# Redesigning an antibody Fv against a serine hydrolase

The target is a serine hydrolase family protein from Alphaproteobacteria: MADYIILPGYTGSGEGHWQSLWQQADPEMRRFAPASWDRPDSADWIAALDRAVGEAQGPTVLVAHSLGCLLVAQWSALPGRSVAGAFLVAPPDPEAPDFPRAEAPGFVTVPQGRLGFPALIVASSNDPYATLDRQRRYAADWGAGIVGIGARGHINSASGLGDWPEGRNLLRAFTAGLGV

The starting antibody Fv, numbered sequentially along each chain: VH: QVQLVQSGAEVKKPGASVKVSCKASGYTFELYAISWVRQAPGQGIEWMGWINGFSGKTNYAQKVQGRVTMTTDRSTSTAYMDLRSLRSDDTAVYYCARYVFPDSMIPPSEGAFDVWGQGTTVTVSS VL: DVVMTQSPLSLPVTLGQPASISCRSSQSLQDSNGNNLLNWFQQRPGQSPRRLIYKASNRDSGVPDRFSGSGSGTDFTLKISRVEAEDVGFYYCMQDLNGRSTFGGGTKVEIK

The predicted pose of the binder on its target:
Amino acid sequence: MADYIILPGYTGSGEGHWQSLWQQADPEMRRFAPASWDRPDSADWIAALDRAVGEAQGPTVLVAHSLGCLLVAQWSALPGRSVAGAFLVAPPDPEAPDFPRAEAPGFVTVPQGRLGFPALIVASSNDPYATLDRQRRYAADWGAGIVGIGARGHINSASGLGDWPEGRNLLRAFTAGLGV
Amino acid sequence: QVQLVQSGAEVKKPGASVKVSCKASGYTFELYAISWVRQAPGQGIEWMGWINGFSGKTNYAQKVQGRVTMTTDRSTSTAYMDLRSLRSDDTAVYYCARYVFPDSMIPPSEGAFDVWGQGTTVTVSS
Amino acid sequence: DVVMTQSPLSLPVTLGQPASISCRSSQSLQDSNGNNLLNWFQQRPGQSPRRLIYKASNRDSGVPDRFSGSGSGTDFTLKISRVEAEDVGFYYCMQDLNGRSTFGGGTKVEIK
């Protein structure tokens, strides 16, 4: 049975976000605990992920949204970091016009190497923070699968997904494919 | 400069409708919502609803449900609030304000009514 | 919807003295990230409201540092450390936990 670690993005995931609703319904899902959601520091976020992974009691699957996806790429590039898989929802492009570069300067450099574990990108066709082509490039660079879910904006609470049963099914299928 | 500029004052009779516009400038309109509130003379602030600038989805306060329609025009960065079947107790100053849903990529200092329009006085009298 | 209760309704103050406004919510305003989604607004006579504080304690740019917010969960306070003449007007709290924003009834600050 897999342990799930929830990785929100910049400003965290509020009460209406699918990550929060999934945690309410599933006690096996735990949110990592960086020092600040509003002033993300990449070293602090990496250390927080290390702690959350270190507390896992079995095969671990990362469930990341937005800036949390960029964290996974940075974390994977460091020695000795591994999980069973990563579910990467709406990874942003730091070159997008409205990306919060001033607030998240440690996340503007995106590693281009393969992740050390299987991953699936869930992409929206009209994400204001990344073109679909950019997300396909992430998939190619990271060695990740990619699935498009249509025009769902940034796949956050503003997308109107509620508890996002389709996304939960995607995660279930991805986890089953890992053989854990 | 982030600005919200509203249409001018309106005088209406009971039973009529009013449509207030709110033109945004200085930011990427579709990344935010526009929230609408009103303030009756000598009274506090009453939330009416919001419209998502990206999807066009709306959420209305129960008190005005069925009488209000909010829309946007992305090409002009303008939000509209249409209130129908006006009554004398709809007399108020109507404000638009910039809104962002929690958990956005928007800096936390933005949204949550960080920018307000100048207000539109709507007077309903017989 | 979340009910917001402000006190006092009227707050006469002496120039240069501190003022304190209380806001209480019918349920916790703390979200899953630990943020308290409570905002404070000032409305001077004849003007649109202006936000002073967001997320309970963060002062907006251009807001004088004599304004501060504190509190968590269901109880929140706006403090003015030294009241100035320009601080006259109405003050409102607003919750934003679930997108259905609700306001307190307001507090009138006036110089006595």

Every structure and binding outcome here is a prediction, with no experiment behind it.

## Heavy-chain asparagine 52 to serine; light-chain serine 32 to tyrosine and asparagine 33 to phenylalanine

Heavy-chain Asn52 hydrogen-bonds to the backbone of target Ala158, and light-chain Ser32 to target Glu15. Light-chain Asn33 rests against target Gly12 and Trp37, bonding to Arg31 and the backbone of Thr11 and Ser13. Does substituting serine, tyrosine and phenylalanine, respectively, hurt binding?

Yes, predicted binding suffers badly, and no reliable pose emerges. Aromatic rings may fit poorly where small polar groups made hydrogen bonds, though no single substitution can be blamed. The starting design remains the parent, the best design so far.

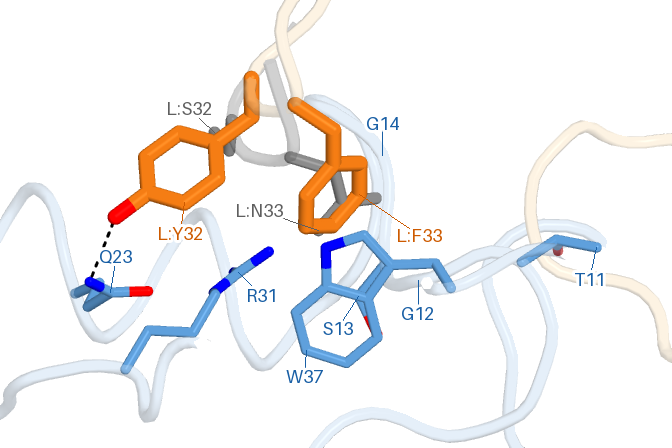
Light-chain asparagine 33 to phenylalanine and serine 32 to tyrosine near target Thr11, Arg31 and Trp37, with old side chains gray, new ones orange and target residues blue. Only one of the repeated predictions is pictured each time, with dashes for its possible hydrogen bonds; only those that persist from model to model count as bonds in the text.

## Heavy-chain phenylalanine 101 to leucine

Phe101, in CDR-H3, leans on target Ala158. Is leucine a favorable change?

It is predicted to be neutral. Leucine touches both Ser157 and Ala158 on the target, suggesting that this contact needs no aromatic ring. The parent keeps phenylalanine.

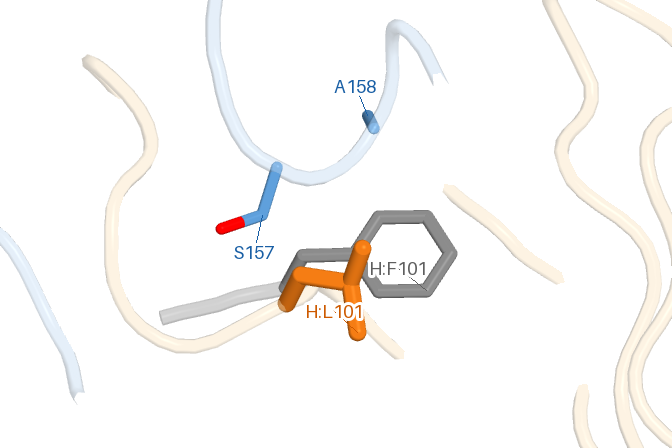
Heavy-chain phenylalanine 101 to leucine beside target Ser157 and Ala158.

## Heavy-chain aspartate 103 to isoleucine

Asp103, also in CDR-H3, sits against target Ser13 and His17. It hydrogen-bonds to the backbone of Gly14 and to both the backbone and side chain of Ser157. Is the isoleucine variant a stronger binder?

No, it is predicted to be far weaker, and it cannot be placed with confidence. A hydrocarbon side chain accepts no hydrogen bonds, so it probably leaves the target's donors without a partner. Aspartate stays.

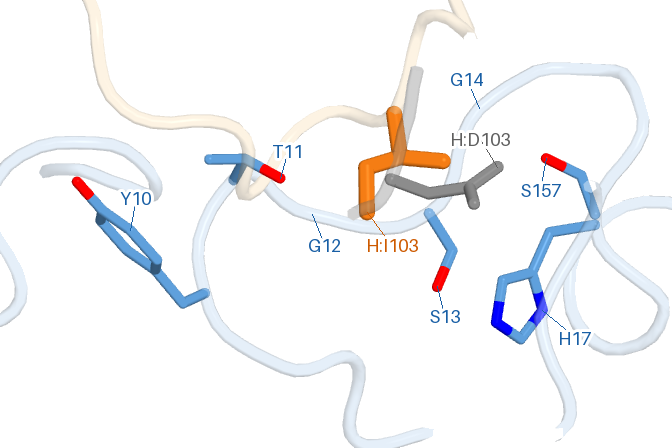
Heavy-chain aspartate 103 to isoleucine, overlaid on the parent's pose near target Gly14, His17 and Ser157.

## Heavy-chain aspartate 103 to tyrosine

Would tyrosine, in place of that same aspartate bridging target Gly14 and Ser157, mature affinity?

No, predicted affinity erodes sharply, again without a dependable pose. Tyrosine can hydrogen-bond, but its hydroxyl sits beyond a large ring and probably cannot stand in for a compact carboxylate. The parent is unchanged.

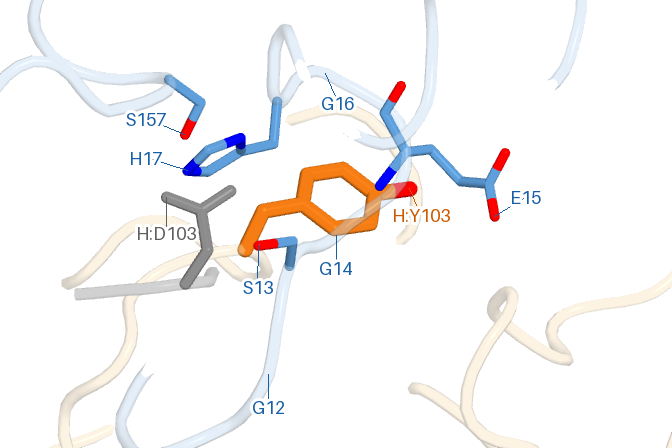
Heavy-chain aspartate 103 to tyrosine, overlaid on the parent's pose near target Gly14, His17 and Ser157.

## Heavy-chain lysine 57 to valine

Lys57, in CDR-H2, only grazes target Ser159 and Gly160. Does valine make a worse binder than the parent?

No, it is predicted to bind better. Valine makes no lasting target contact, and heavy-chain Pro107 loses touch with target Glu103, so the contacts don't explain the gain. Shedding a long, flexible side chain with no charged partner on the target may help. This variant becomes the parent.

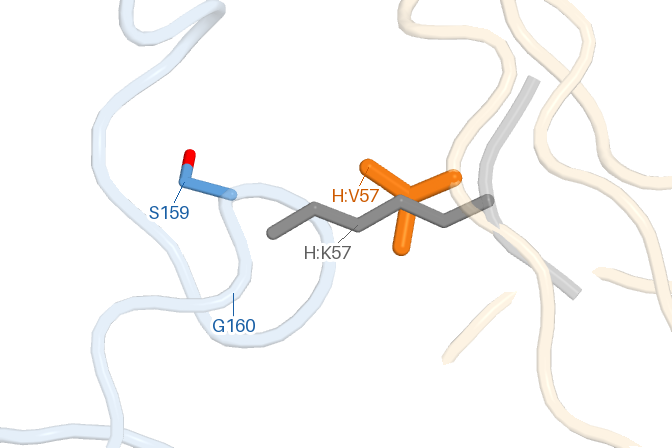
Heavy-chain lysine 57 to valine near target Ser159 and Gly160.

## Heavy-chain glutamate 30 to isoleucine, phenylalanine 54 to leucine and proline 102 to glutamine; light-chain asparagine 35 to glutamine

In the parent's heavy chain, Glu30 makes no steady contact, Phe54 lies on target Asn126 and Gly153, and the Pro102 backbone hydrogen-bonds to target Thr11. Light-chain Asn35 just brushes that threonine. Do these four substitutions hurt binding?

No, together they are predicted to help, and all are carried forward. Heavy-chain Ile30 stays clear of the target, Leu54 meets target Pro128, and Gln102 skims target Thr11 through Gly14. Light-chain Gln35 hydrogen-bonds to target Asp38, plausibly thanks to its longer reach.

Elsewhere, heavy-chain Leu31, Val57 and Asp103 pick up target Tyr129, Gly160 and Asn156, respectively, while Asp103, Ser104 and Met105 let go of target Ser13, Thr11 and His154. The credit belongs to the set as a whole.

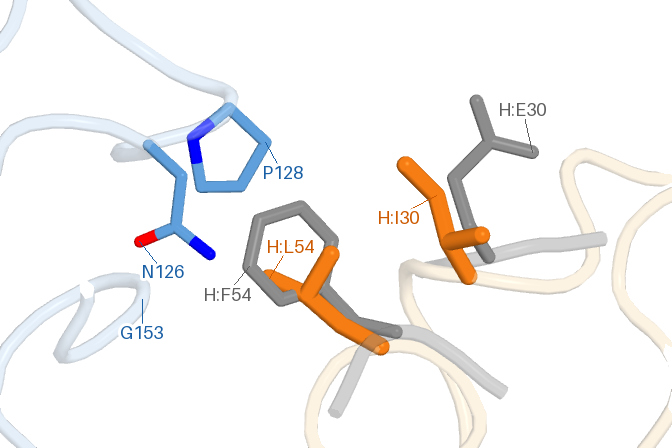
Heavy-chain phenylalanine 54 to leucine and glutamate 30 to isoleucine, with target Asn126, Pro128 and Gly153.

## Heavy-chain aspartate 103 to tyrosine in the new parent

Asp103 now nestles against target His17, Asn156 and Ser157, hydrogen-bonding to the latter two. Is tyrosine favorable in this setting?

No, the prediction is strongly unfavorable, with no trustworthy pose. The site apparently still calls for a small hydrogen-bond acceptor, and aspartate stays.

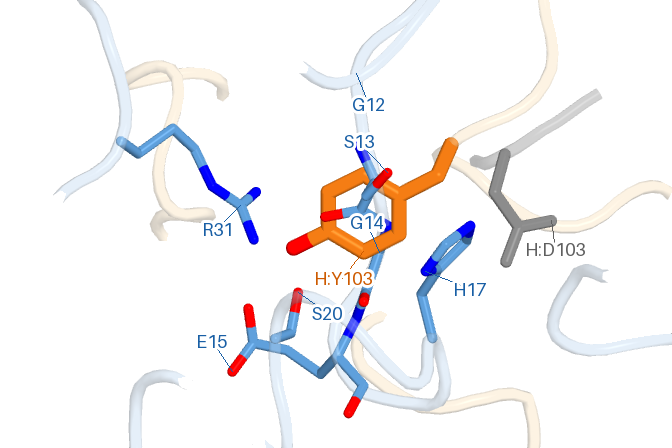
Heavy-chain aspartate 103 to tyrosine, overlaid on the parent's pose near target Gly14, Glu15 and His17.

## Heavy-chain methionine 105 to leucine

Met105, in CDR-H3, tucks among target Pro92, Phe99, Pro100 and Tyr129. Is the leucine variant a stronger binder?

No, it is predicted to bind about as well. Leucine trades target Phe99 for Tyr10 and keeps the rest. This pocket of rings seems to accept either hydrophobic side chain, and the parent retains methionine.

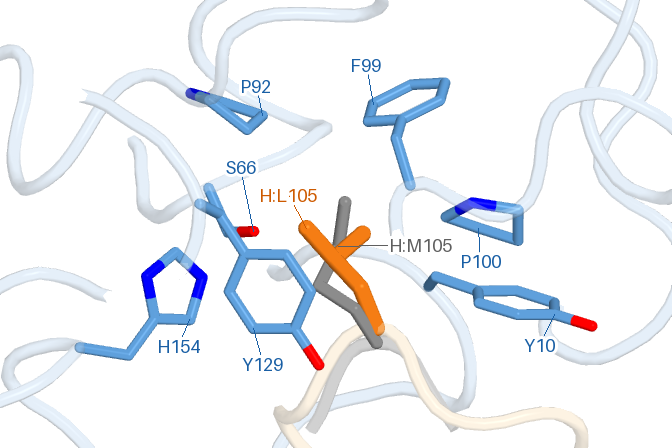
Heavy-chain methionine 105 to leucine among target Tyr10, Pro92, Phe99, Pro100 and Tyr129.

## Heavy-chain valine 57 to isoleucine, glutamine 102 to tyrosine, aspartate 103 to histidine and methionine 105 to leucine

Val57 touches target Gly160, and Gln102 skims Thr11 through Gly14. Asp103 bonds to target Asn156 and Ser157, while Met105 occupies the hydrophobic pocket. Would this combination mature affinity?

No, predicted affinity falls steeply, and the pose is uncertain. Losing Asp103 is the likeliest cause, given the earlier single substitutions, though the changes at 57 and 102 may contribute. None is kept.

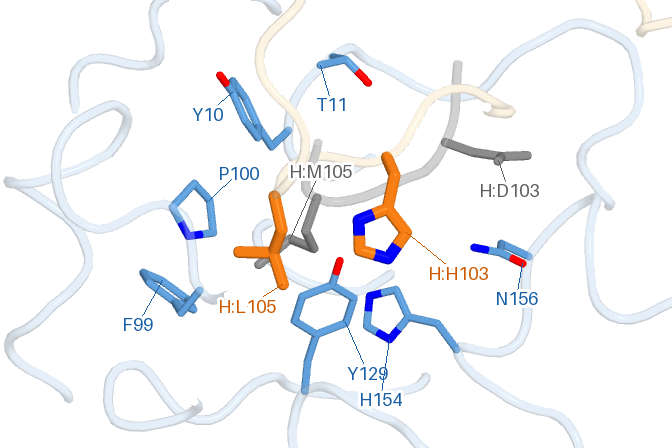
Heavy-chain aspartate 103 to histidine and methionine 105 to leucine, overlaid on the parent's pose near target Tyr129, His154 and Asn156.

## Heavy-chain asparagine 52 to histidine and isoleucine 106 to tyrosine; light-chain aspartate 31 to serine

Heavy-chain Asn52 now only brushes target Ala158, and Ile106 lightly touches target Tyr10, Thr11 and Tyr129. Light-chain Asp31 rests against target Glu15. Is this variant a worse binder than the parent?

Yes, it is predicted to bind far worse. His52 settles against Ala158, Tyr106 remains as loosely engaged as isoleucine, and Ser31 eases away from Glu15. Heavy-chain Ser104 and Met105 even gain contacts with target Thr11 and Tyr10. These shifts don't account for so large a loss, and the parent stands.

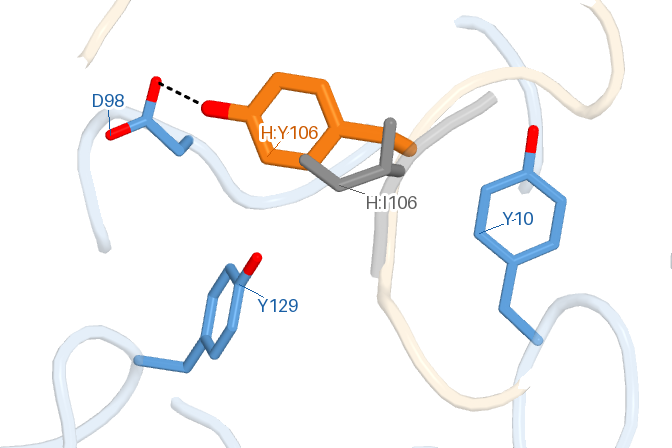
Heavy-chain isoleucine 106 to tyrosine near target Tyr10, Asp98 and Tyr129.

## Heavy-chain valine 57 to serine and aspartate 103 to valine; light-chain aspartate 31 to tyrosine

The outgoing residues contact target Gly160, the His17–Asn156–Ser157 site and Glu15, respectively. Does replacing them hurt binding?

Yes, predicted binding suffers heavily, and no convincing pose appears. Valine at 103, like isoleucine, cannot supply the carboxylate's hydrogen bonds. That could be enough, although the other substitutions are not tested separately. The parent stays.

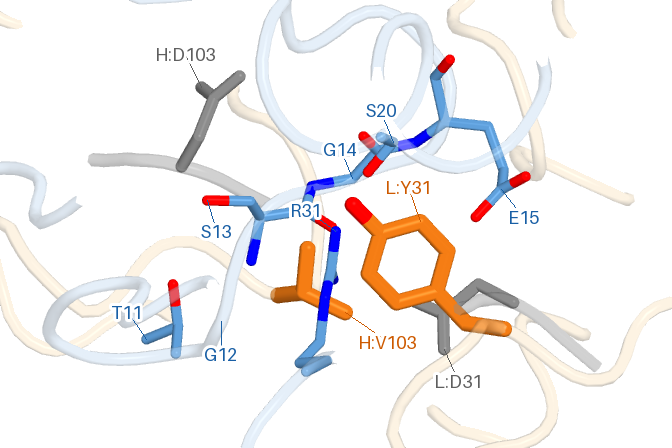
Heavy-chain aspartate 103 to valine and light-chain aspartate 31 to tyrosine, overlaid on the parent's pose near target Thr11 through Glu15.

## Light-chain leucine 97 to tyrosine

Leu97, in CDR-L3, lies against target Glu15. Is tyrosine a favorable change?

The prediction is neither favorable nor harmful. Tyrosine keeps the contact and adds a hydrogen bond to Glu15, while heavy-chain Met105 regains target His154. The new bond may simply replace one to water. Leucine stays.

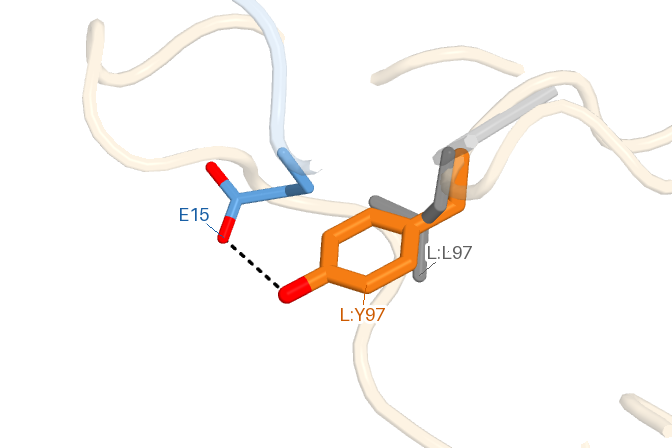
Light-chain leucine 97 to tyrosine beside target Glu15.

## Heavy-chain threonine 28 to serine

Thr28, in CDR-H1, makes only glancing contact with target Asp98 in this parent. Is the serine variant a stronger binder?

No, predicted binding is about the same. Serine keeps the hydroxyl and the light contact, so threonine's methyl group probably matters little. The parent is unchanged.

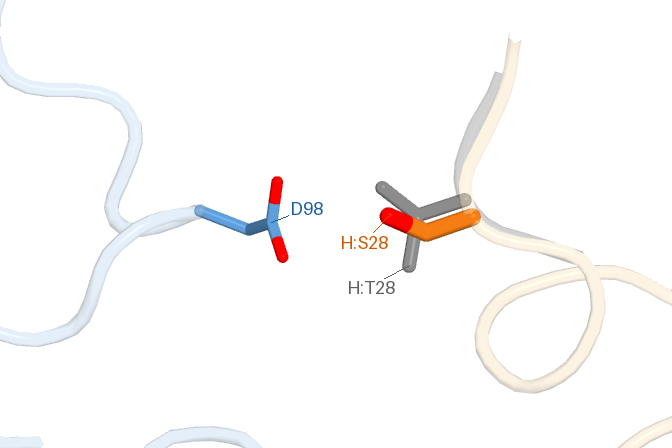
Heavy-chain threonine 28 to serine beside target Asp98.

## Heavy-chain asparagine 52 to aspartate, valine 100 to glycine and methionine 105 to leucine

Asn52 brushes target Ala158, Val100 has no steady contact, and Met105 sits among target Pro92, Phe99, Pro100 and Tyr129. Would these substitutions mature affinity?

Yes, predicted affinity improves, and all three are kept. Asp52 presses against Ala158, Gly100 stays off the target, and Leu105 exchanges Phe99 for Tyr10 and His154. Heavy-chain Ser104 gains a hydrogen bond to target Asn156. Light-chain Leu97 forms a backbone-to-backbone hydrogen bond with target Glu15, which light-chain Asn98 now touches too.

Leu105 was neutral alone, so the gain probably involves one or both of its companions. Glycine might let CDR-H3 settle more comfortably, but no trial isolates that effect.

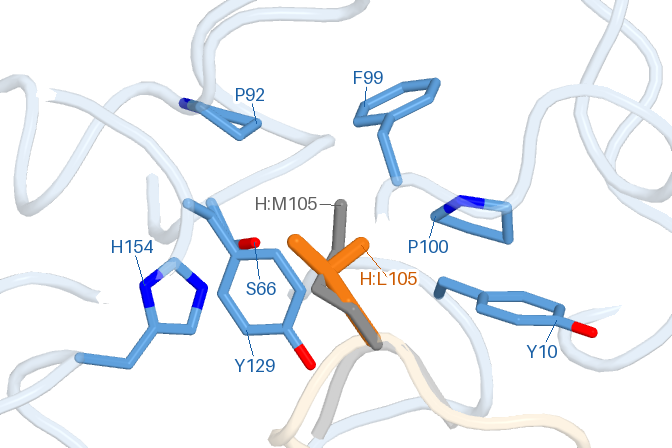
Heavy-chain methionine 105 to leucine among target Tyr10, Pro92, Pro100, Tyr129 and His154.

## What this target wants from a binder

That last variant is the overall best, predicted to bind far better than the start and with a confidently modelled interface: VH: QVQLVQSGAEVKKPGASVKVSCKASGYTFILYAISWVRQAPGQGIEWMGWIDGLSGVTNYAQKVQGRVTMTTDRSTSTAYMDLRSLRSDDTAVYYCARYGFQDSLIPPSEGAFDVWGQGTTVTVSS VL: DVVMTQSPLSLPVTLGQPASISCRSSQSLQDSNGQNLLNWFQQRPGQSPRRLIYKASNRDSGVPDRFSGSGSGTDFTLKISRVEAEDVGFYYCMQDLNGRSTFGGGTKVEIK

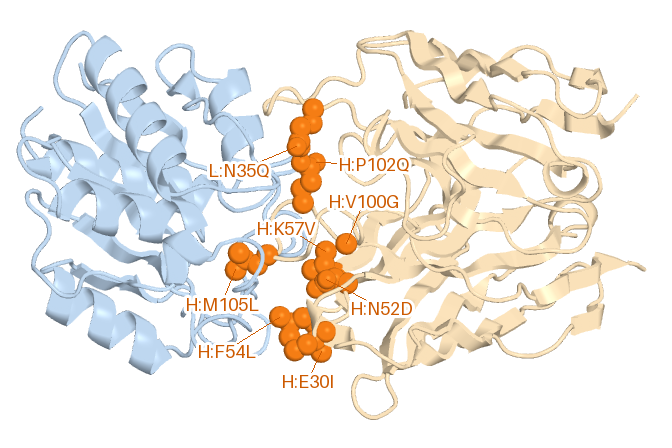
The final complex, with the target pale blue, the binder pale orange and side chains that differ from the start as orange spheres.

Above all, the predictions favor aspartate at heavy-chain 103, lying against target His17 and Asn156 and hydrogen-bonding to Ser157. Every design with a hydrophobic or ring-bearing replacement there fares far worse. Nearby, heavy-chain Gln102 bonds to target Thr11, and Ser104 to Asn156 and Tyr129.

They also favor hydrophobic side chains around that polar center: leucine or methionine at heavy-chain 105 in the pocket by target Pro92, Pro100 and Tyr129, and phenylalanine or leucine at 101 against Ala158. Valine does better than lysine at heavy-chain 57. Heavy-chain Asp52, Leu54 and Gly100 belong to the best design, but only as parts of successful combinations.

On the light chain, the favored design keeps small polar residues at 32 and 33 for target Glu15, Ser13 and Arg31, while Gln35 and a salt bridge from Lys55 hold target Asp38. Aromatic rings at 32 and 33 look risky, though they are tried only in combination. An extra hydrogen bond, as tyrosine at light-chain 97 shows, need not improve predicted binding.